Redesigning a minibinder against a bacterial Wzt C-terminal domain-containing protein

Target sequence: MASSVSKETKQSKDLKLELLYTLFCDDVRLEVGNKLSLMGVFQNIMVQQLPVSLIKFAVVNHWQGEGEYLSEVRILTPDRKLPVVVSQPTRFEIASRGFADNISFFVNVTFPSAGEYWVQTLINSNLFDEQPLTITDGRESPPMGSSDVVH

Starting binder, 70 residues: SKIEEEIEISPNLYAQLEELDDGSKILHLRLIVSEDVSAEQQKENARIIMALQDAYGGKVLEYKITIEYR

Backbone model:
Amino acid sequence: MASSVSKETKQSKDLKLELLYTLFCDDVRLEVGNKLSLMGVFQNIMVQQLPVSLIKFAVVNHWQGEGEYLSEVRILTPDRKLPVVVSQPTRFEIASRGFADNISFFVNVTFPSAGEYWVQTLINSNLFDEQPLTITDGRESPPMGSSDVVH
Amino acid sequence: SKIEEEIEISPNLYAQLEELDDGSKILHLRLIVSEDVSAEQQKENARIIMALQDAYGGKVLEYKITIEYR
């Protein structure tokens, strides 16, 4: 049975919004002179035990475009079935030809296992982008340190 | 500590390596954001930032980025 799917609105597909990058870091500080400092930028987290809880980290989205949007960031388990954490929705507006940075702080986040978790960015409740955050079991990798120092 | 000269490694992206007294290193990046920088250049700078994390992430004490809005 055919349905009338031709009535799909194109408003969400015509967003004047581009995600230029998403970065993960340990902390973000607002500095004098209209600057942001991203402390401890990472793509992967090596842990010495699992489950592991991270006390604090941030997801920074950098946007260019125009308009008014509702942004959410969530992190899903590797199979995408369960949320590990979900941000508070953040409203932002971009003036014509402008930029915006959304900073999502997460505190006391528990990762139950190693793997590629999915950091998803939603705009107006729709999935806009996703990118992996890899949790690595450090017992399977050499410890960080100098191989030429023995004490 | 020793601080190397800041180098423009890509348009609007600067890098500087700092070595602390104990021999550990900090990689400092400075990224310039303005409407005069194309979206394509911003995306390329993001890719460079991620590539530097892959190359230096396990070799430095800290990887810091300062984003300056102009």
């Amino acid at each position: 049975m055919a349905s009338s799917v031709s009535k799909e609105t194109k408003q969400s597909k015509d967003l004047k919004l581009e995600l230029l990058y998403t970065l993960f870091c340990d902390d973000v500080r607002l500095e004098v002179g209209n600057k942001l400092s991203l402390m401890g930028v990472f793509q992967n987290i090596m842990v010495q035990q699992l489950p592991v809880s991270l006390i604090k980290f941030a997801v920074v989205n950098h946007w260019q475009g125009e308009g008014e949007y509702l942004s959410e960031v969530r992190i899903l388990t590797p199979d995408r079935k369960l949320p590990v954490v979900v941000s508070q929705p953040t409203r932002f507006e971009i003036a014509s030809r402008g930029f915006a940075d959304n900073i999502s702080f997460f505190v006391n986040v528990t990762f139950p296992s190693a793997g590629e978790y999915w950091v998803q960015t939603l705009i107006n409740s729709n999935l806009f982008d996703e990118q992996p955050l890899t949790i690595t079991d450090g017992r399977e990798s050499p410890p960080m340190g100098s191989s030429d120092v023995v004490h | 500590s020793k601080i190397e000269e800041e180098i423009e490694i890509s348009p609007n992206l600067y890098a500087q390596l700092e070595e602390l007294d104990d021999g550990s290193k900090i990689l400092h990046l400075r990224l310039i954001v303005s409407e005069d920088v194309s979206a394509e250049q911003q995306k390329e700078n993001a890719r460079i930032i991620m590539a530097l994390q892959d190359a230096y992430g396990g070799k430095v004490l800290e990887y810091k980025i300062t984003i300056e809005y102009r």

In the starting model, the binder's fourth strand pairs with the backbone of the target between target Asn34 and Val41. The binder's helix lies against target Glu18, Leu20, Tyr21 and Gln43. All structures and outcomes here are computed, not measured, with each swap judged by how a structure prediction model rates the interface. Residues belong to the binder unless marked as the target's.

1. The first step swaps Leu31 to Arg, Ala46 to Ser and Tyr69 to Ile. Leu31 and Ala46 rest on target Tyr21, while Tyr69 touches target Asn34, Leu36 and Asp101. Predicted affinity decreases sharply, and the model cannot place the binder reliably. Polar groups at a nonpolar contact may contribute, as may the lost tyrosine ring.

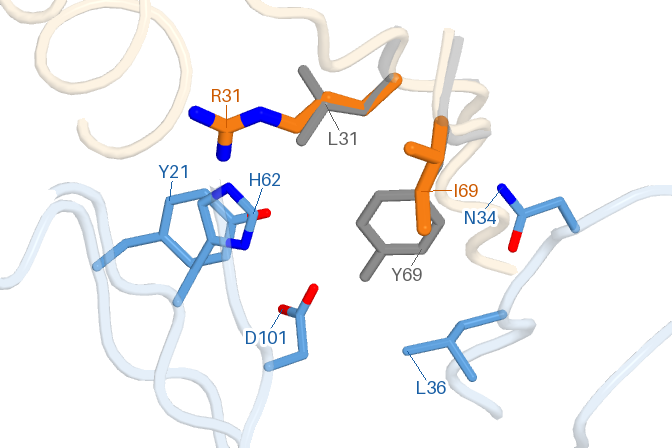
Tyr69 to Ile and Leu31 to Arg on the earlier pose, with old side chains gray, new ones orange, and target residues, including Tyr21, Asn34 and Asp101, blue. In every panel, a dashed line is a polar contact in that particular model; a bond that most other predictions lack is treated as absent in the text.

2. Val33 goes to Arg, Ile67 to Leu and Glu68 to Lys. Val33 touches target His62 and Phe99, Ile67 pairs with target Leu36, and Glu68 forms a salt bridge with target Lys35. The variant comes out far behind the start in the prediction. It docks differently, with Arg33 at target Glu31 and Asn34, Leu67 paired with target Asp101, and Lys68 bridging to target Glu93. These plausible contacts do not explain the loss.

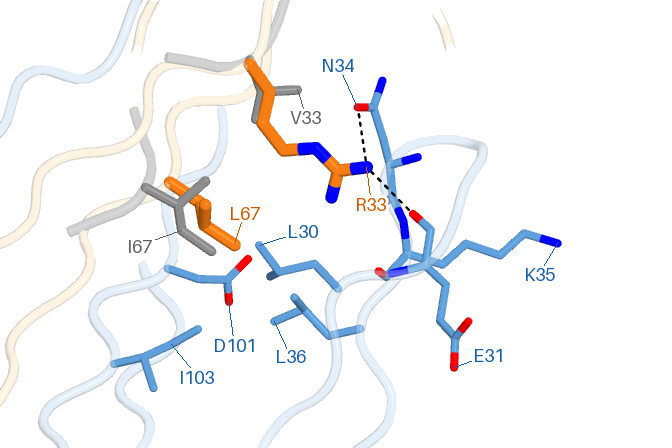
Ile67 to Leu and Val33 to Arg in the new pose, near target Leu30, Glu31, Asn34 and Asp101.

3. This step swaps Ala39 to Asn, Tyr63 to Val and Tyr69 to His. Ala39 only grazes the target, Tyr63 pairs with target Gly40 and Val41, and Tyr69 with target Asn34. Predicted affinity is about unchanged, so the start is kept. Asn39 now meets target Val32, while Val63 and His69 pair with target Phe105 and Phe99. The fourth strand can apparently use another target strand about equally well.

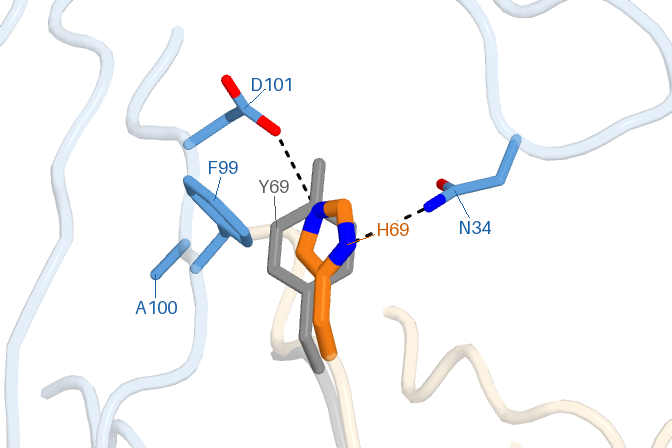
Tyr69 to His in the new pose, with target Asn34, Phe99, Ala100 and Asp101.

4. Met50 changes to Arg, Asp54 to Ala and Tyr69 to Ile. Met50 and Asp54 hydrogen-bond to target Gln43, and Tyr69 to target Asp101. The result is inferior to the start by the score. Arg50 and Ala54 hardly reach the target, and Ile69 keeps only the backbone bond to target Asn34, so lost hydrogen bonds and packing are the likely cost.

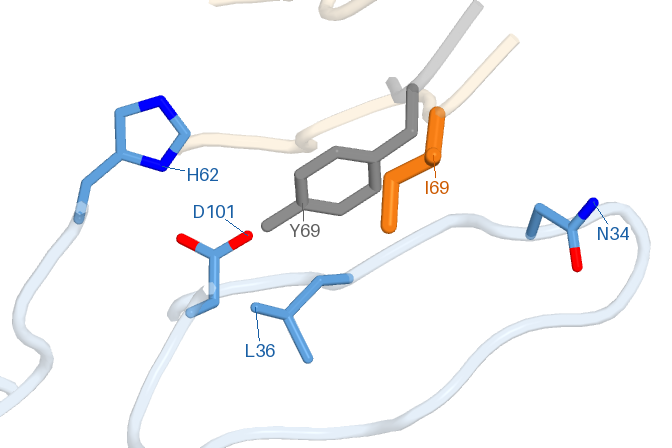
Tyr69 to Ile beside target Asn34, Leu36, His62 and Asp101.

5. Ala46, which sits against target Tyr21, is swapped to Ile. This design is predicted to bind more weakly than the start. Ile46 still meets that ring, but Gln42 and Lys43 lose their contact with target Leu20, suggesting that the larger, branched side chain props the helix away.

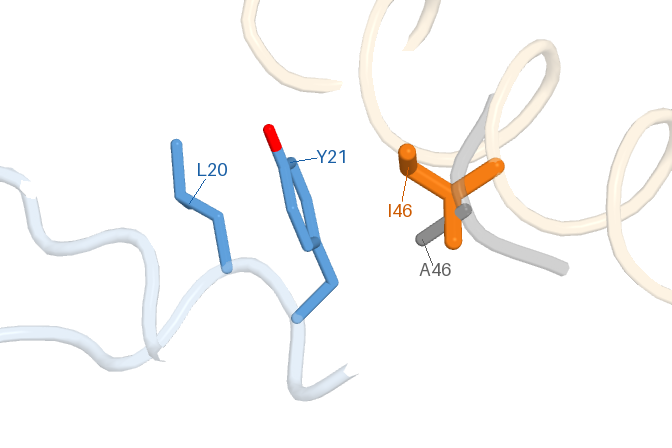
Ala46 to Ile beside target Leu20 and Tyr21.

6. Lys43 goes to Arg, Ile65 to Val and Glu68 to Lys. Lys43 and Glu68 form salt bridges with target Glu18 and Lys35, and Ile65 lies against target Val41. Predicted affinity decreases greatly, and no dependable placement emerges. Lys68 may repel target Lys35, which would also fit step 2, but neither step isolates that swap.

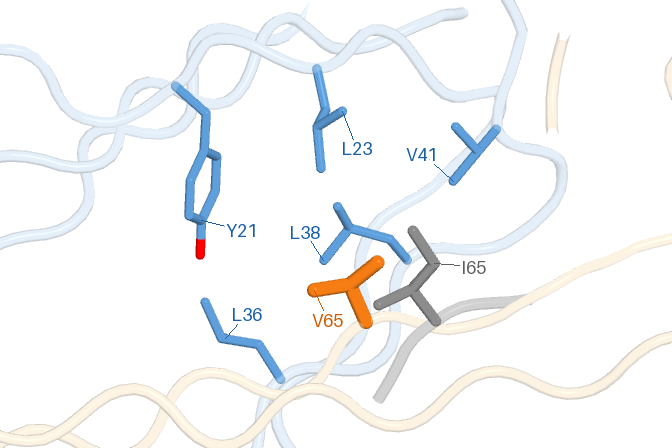
Ile65 to Val on the earlier pose, near target Leu36, Leu38 and Val41.

7. The swaps are Gln42 to Glu, Gly58 to Lys and Thr66 to Leu. Gln42 touches target Leu20, Gly58 has no regular partner, and Thr66 contacts target Lys35 and Ser37. The variant comes out ahead in the prediction and becomes the best design so far. The binder shifts, placing Tyr69 against target Phe99 and Asp101. None of the new side chains holds a steady contact, so the contacts leave the gain unexplained.

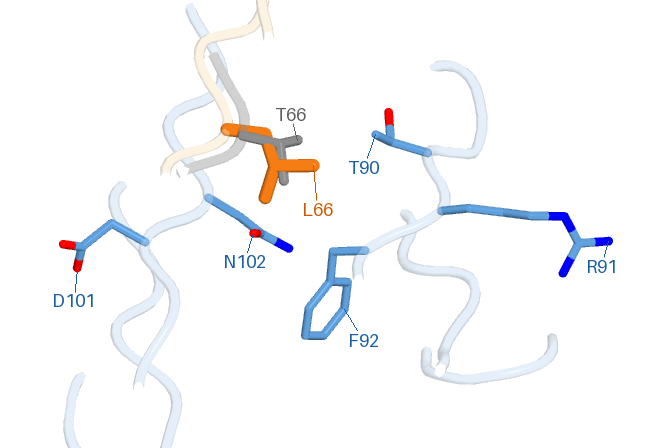
Thr66 to Leu in the new pose, with target Thr90, Phe92 and Asn102.

8. On that design, Leu20 changes to Phe, Ile26 to Val and Glu62 to Phe. None of the old residues touches the target consistently. Binding is predicted to be weaker. Phe62 just brushes target Ser104 and Phe105, and the other two still make no lasting contact. The cost may lie in the binder's own packing or in the lost charge.

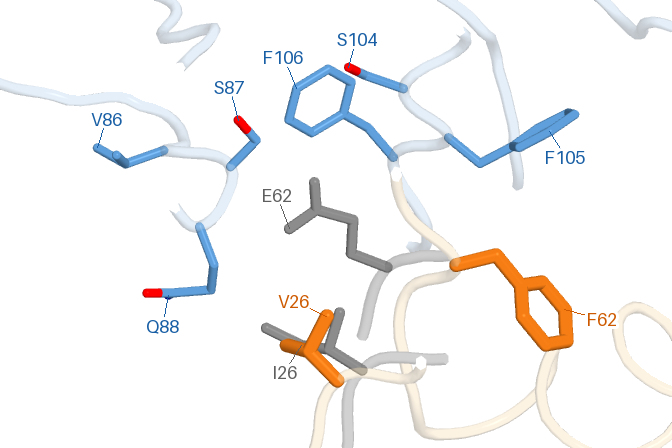
Glu62 to Phe and Ile26 to Val, with target Gln88, Ser104 and Phe105.

9. Glu62, which has no stable target partner, is swapped to Lys. The variant is far inferior by the score. The binder shifts and Met50 meets target Gln43, as it does at the start, while Lys62 finds no partner. The charge here may help decide where the binder settles.

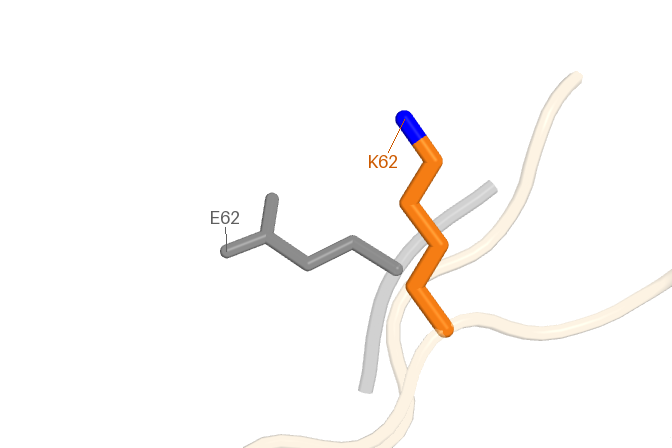
Glu62 to Lys, with the earlier binder overlaid on the new pose.

10. Val60, a loop residue without steady target contact, goes to Leu. The prediction is about level, and the swap is not kept. The pose shifts, but Leu60 also stays free of the target, so a similar nonpolar side chain seems tolerated.

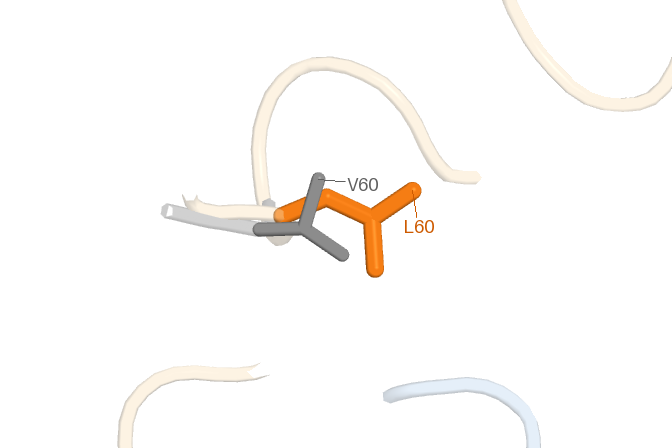
Val60 to Leu, with the earlier binder overlaid on the new pose.

11. The same unengaged Val60 now goes to Lys. Predicted affinity decreases steeply. Lys60 gains no contact, and the binder shifts so that Met50 and Gln53 return to target Gln43 and Val41. As in step 9, an added positive charge accompanies a return of starting contacts, which suggests an indirect effect on placement.

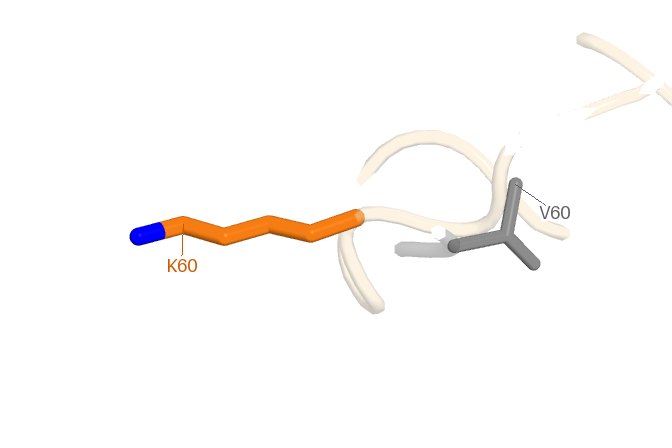
Val60 to Lys, with the earlier binder overlaid on the new pose.

12. This step swaps Ile26 to Leu, Ala46 to Trp and Tyr69 to His. Only Tyr69 engages the target, at its Phe99 and Asp101. The variant falls far behind in the prediction, with no trustworthy pose. The bulky tryptophan is one suspect, but the three effects cannot be separated.

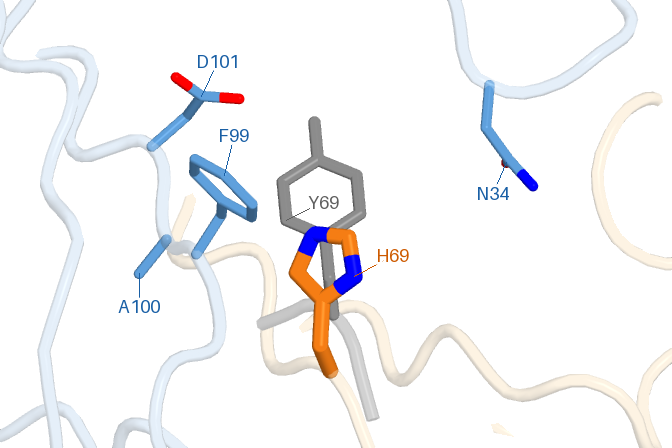
Tyr69 to His on the earlier pose, with target Asn34, Phe99, Ala100 and Asp101.

13. Tyr63, which lacks a steady target contact in the step 7 design, is swapped to Phe. Predicted affinity increases, making this the best design so far. The binder shifts, and Phe63 both pairs with the backbone of target Phe105 and rests against that residue. Glu18 reaches target Gln88, and Glu62 hydrogen-bonds to target Ser104. Without a polar hydroxyl to accommodate, the ring probably settles more easily on this nonpolar surface.

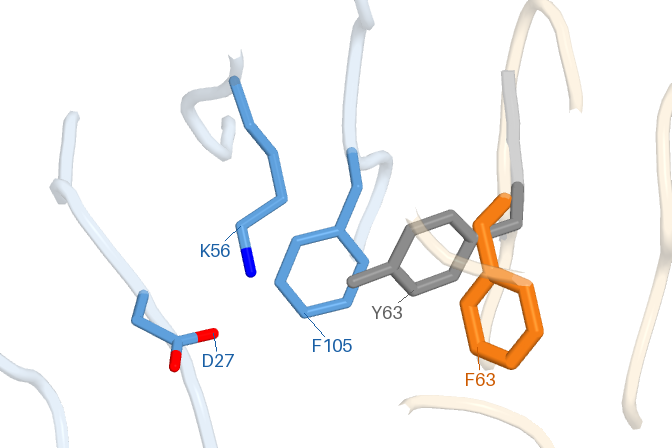
Tyr63 to Phe beside target Asp27, Lys56 and Phe105.

14. Ala46, now against target Leu30, goes to Ile. The design is predicted to bind more weakly than that of step 13. It takes a different pose, with Ile46 on target Tyr21 and Leu23. The added nonpolar bulk may draw the helix toward this competing patch.

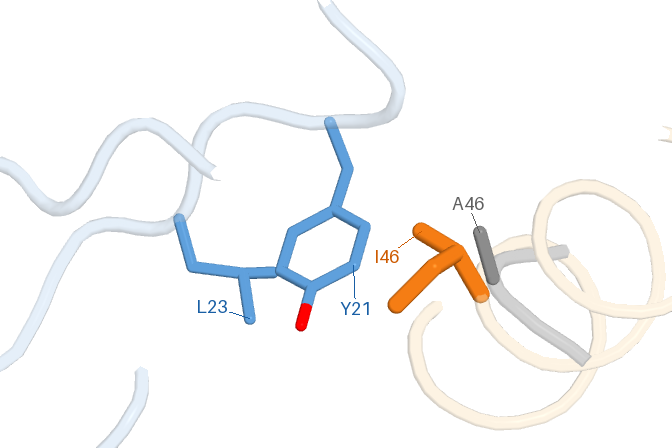
Ala46 to Ile in the new pose, with target Tyr21 and Leu23.

15. Gln53 changes to Met, Phe63 to Ala and Glu68 to Met. Gln53 and Glu68 hydrogen-bond to the backbone of target Val28 and Glu93, and Phe63 lies on target Phe105. By the score, the variant is inferior. Met53 reaches target Phe105 and Met68 touches target Phe92 and Glu93, while Ala63 keeps only its backbone pairing. The methionine contacts apparently do not make up for the lost ring and hydrogen bonds.

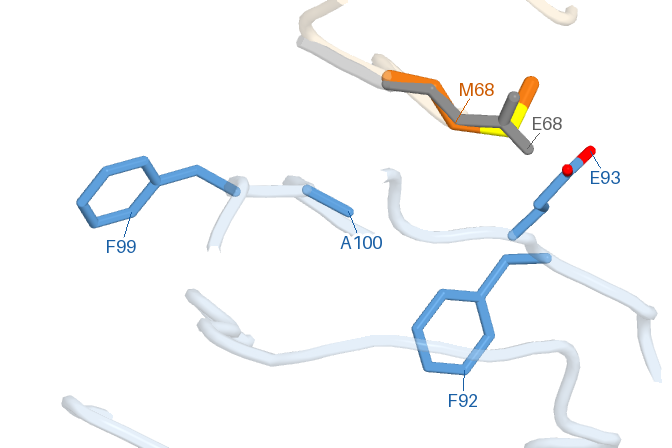
Glu68 to Met beside target Phe92, Glu93, Phe99 and Ala100.

16. The swaps are Ile3 to Tyr, Ala46 to Ile and Met50 to Lys. Ile3 has no lasting contact, Ala46 touches target Leu30, and Met50 grazes target Arg29. This variant is predicted to bind more tightly and becomes the best design so far. Ile46 spreads over target Leu30, Glu31 and Val32, and Glu42 hydrogen-bonds to the backbone of target Gly33 and Asn34. Tyr3 and Lys50 only skim the target. Since Ile46 alone loses in steps 5 and 14, one or both companions probably help it settle here.

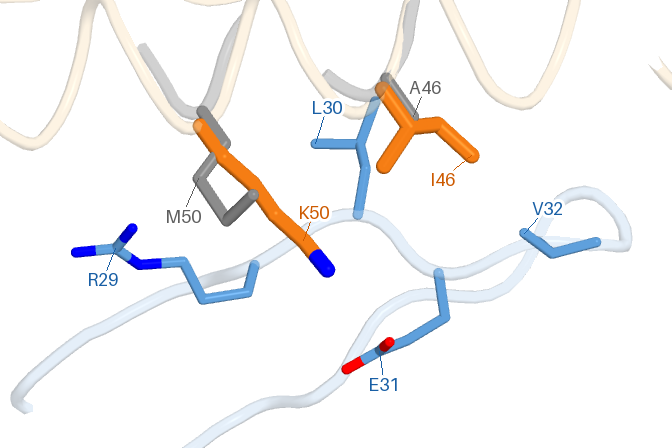
Ala46 to Ile and Met50 to Lys beside target Arg29, Leu30, Glu31 and Val32.

17. Lys58, which leans on target Ile55, is swapped to Asp. Predicted affinity holds roughly steady, and Lys58 stays. Asp58 only brushes target Val107, so neither the lysine's contact nor its charge seems to matter much.

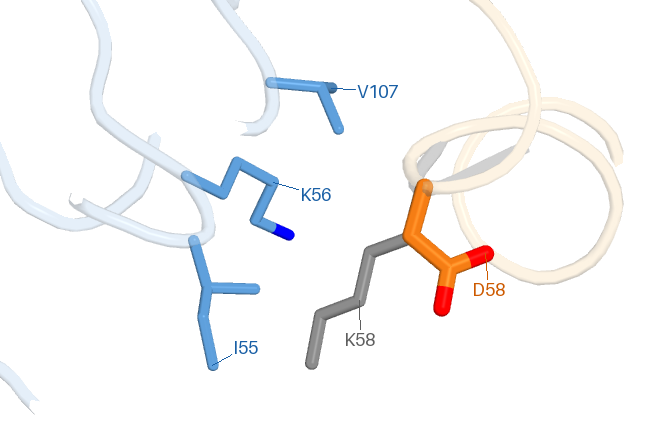
Lys58 to Asp beside target Ile55, Lys56 and Val107.

The best design overall comes from step 16 and is far ahead of the start in the prediction. It carries Ile3 to Tyr, Gln42 to Glu, Ala46 to Ile, Met50 to Lys, Gly58 to Lys, Tyr63 to Phe and Thr66 to Leu, and its interface is modelled with confidence.

Final binder: SKYEEEIEISPNLYAQLEELDDGSKILHLRLIVSEDVSAEQEKENIRIIKALQDAYGKKVLEFKILIEYR

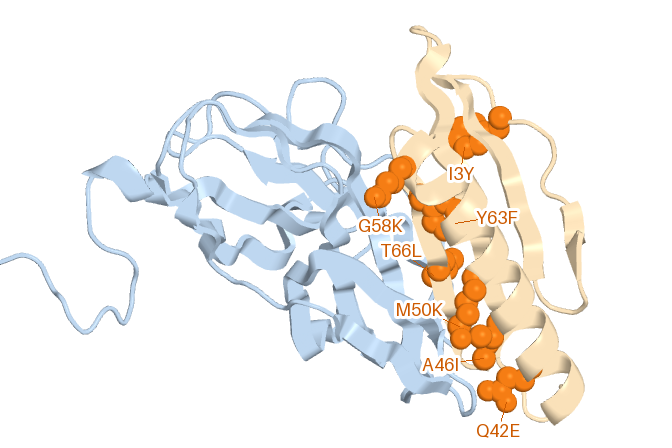
The final complex, with the target pale blue, the binder pale orange, and side chains that differ from the start as orange spheres.

The predictions favor a binder whose residues 61 to 69 pair backbone to backbone with the target strand from Val107 back to Phe99. Nonpolar and aromatic side chains line this pairing: Phe63 and Ile65 on target Phe105, Leu66 on target Phe92, Ile67 on target Leu30, and Tyr69 on target Phe99. Of these, only Phe63 is supported by a single swap. Polar side chains add hydrogen bonds and a salt bridge, with Glu62 and Lys64 around target Ser87, and Glu68 and Arg70 at target Glu93.

On the helix, the favored design covers target Leu30 with Ile46 and Ile49, bonds Glu42 and Gln53 to the target backbone, and sets Asp54 against target Arg29. Position 58 accepts either charge. The predictions argue against Lys at 60 or 62, and against Ile46 introduced on its own. Less certainly, because those swaps come in groups, they also disfavor Lys68 and removing the ring at 63 or 69.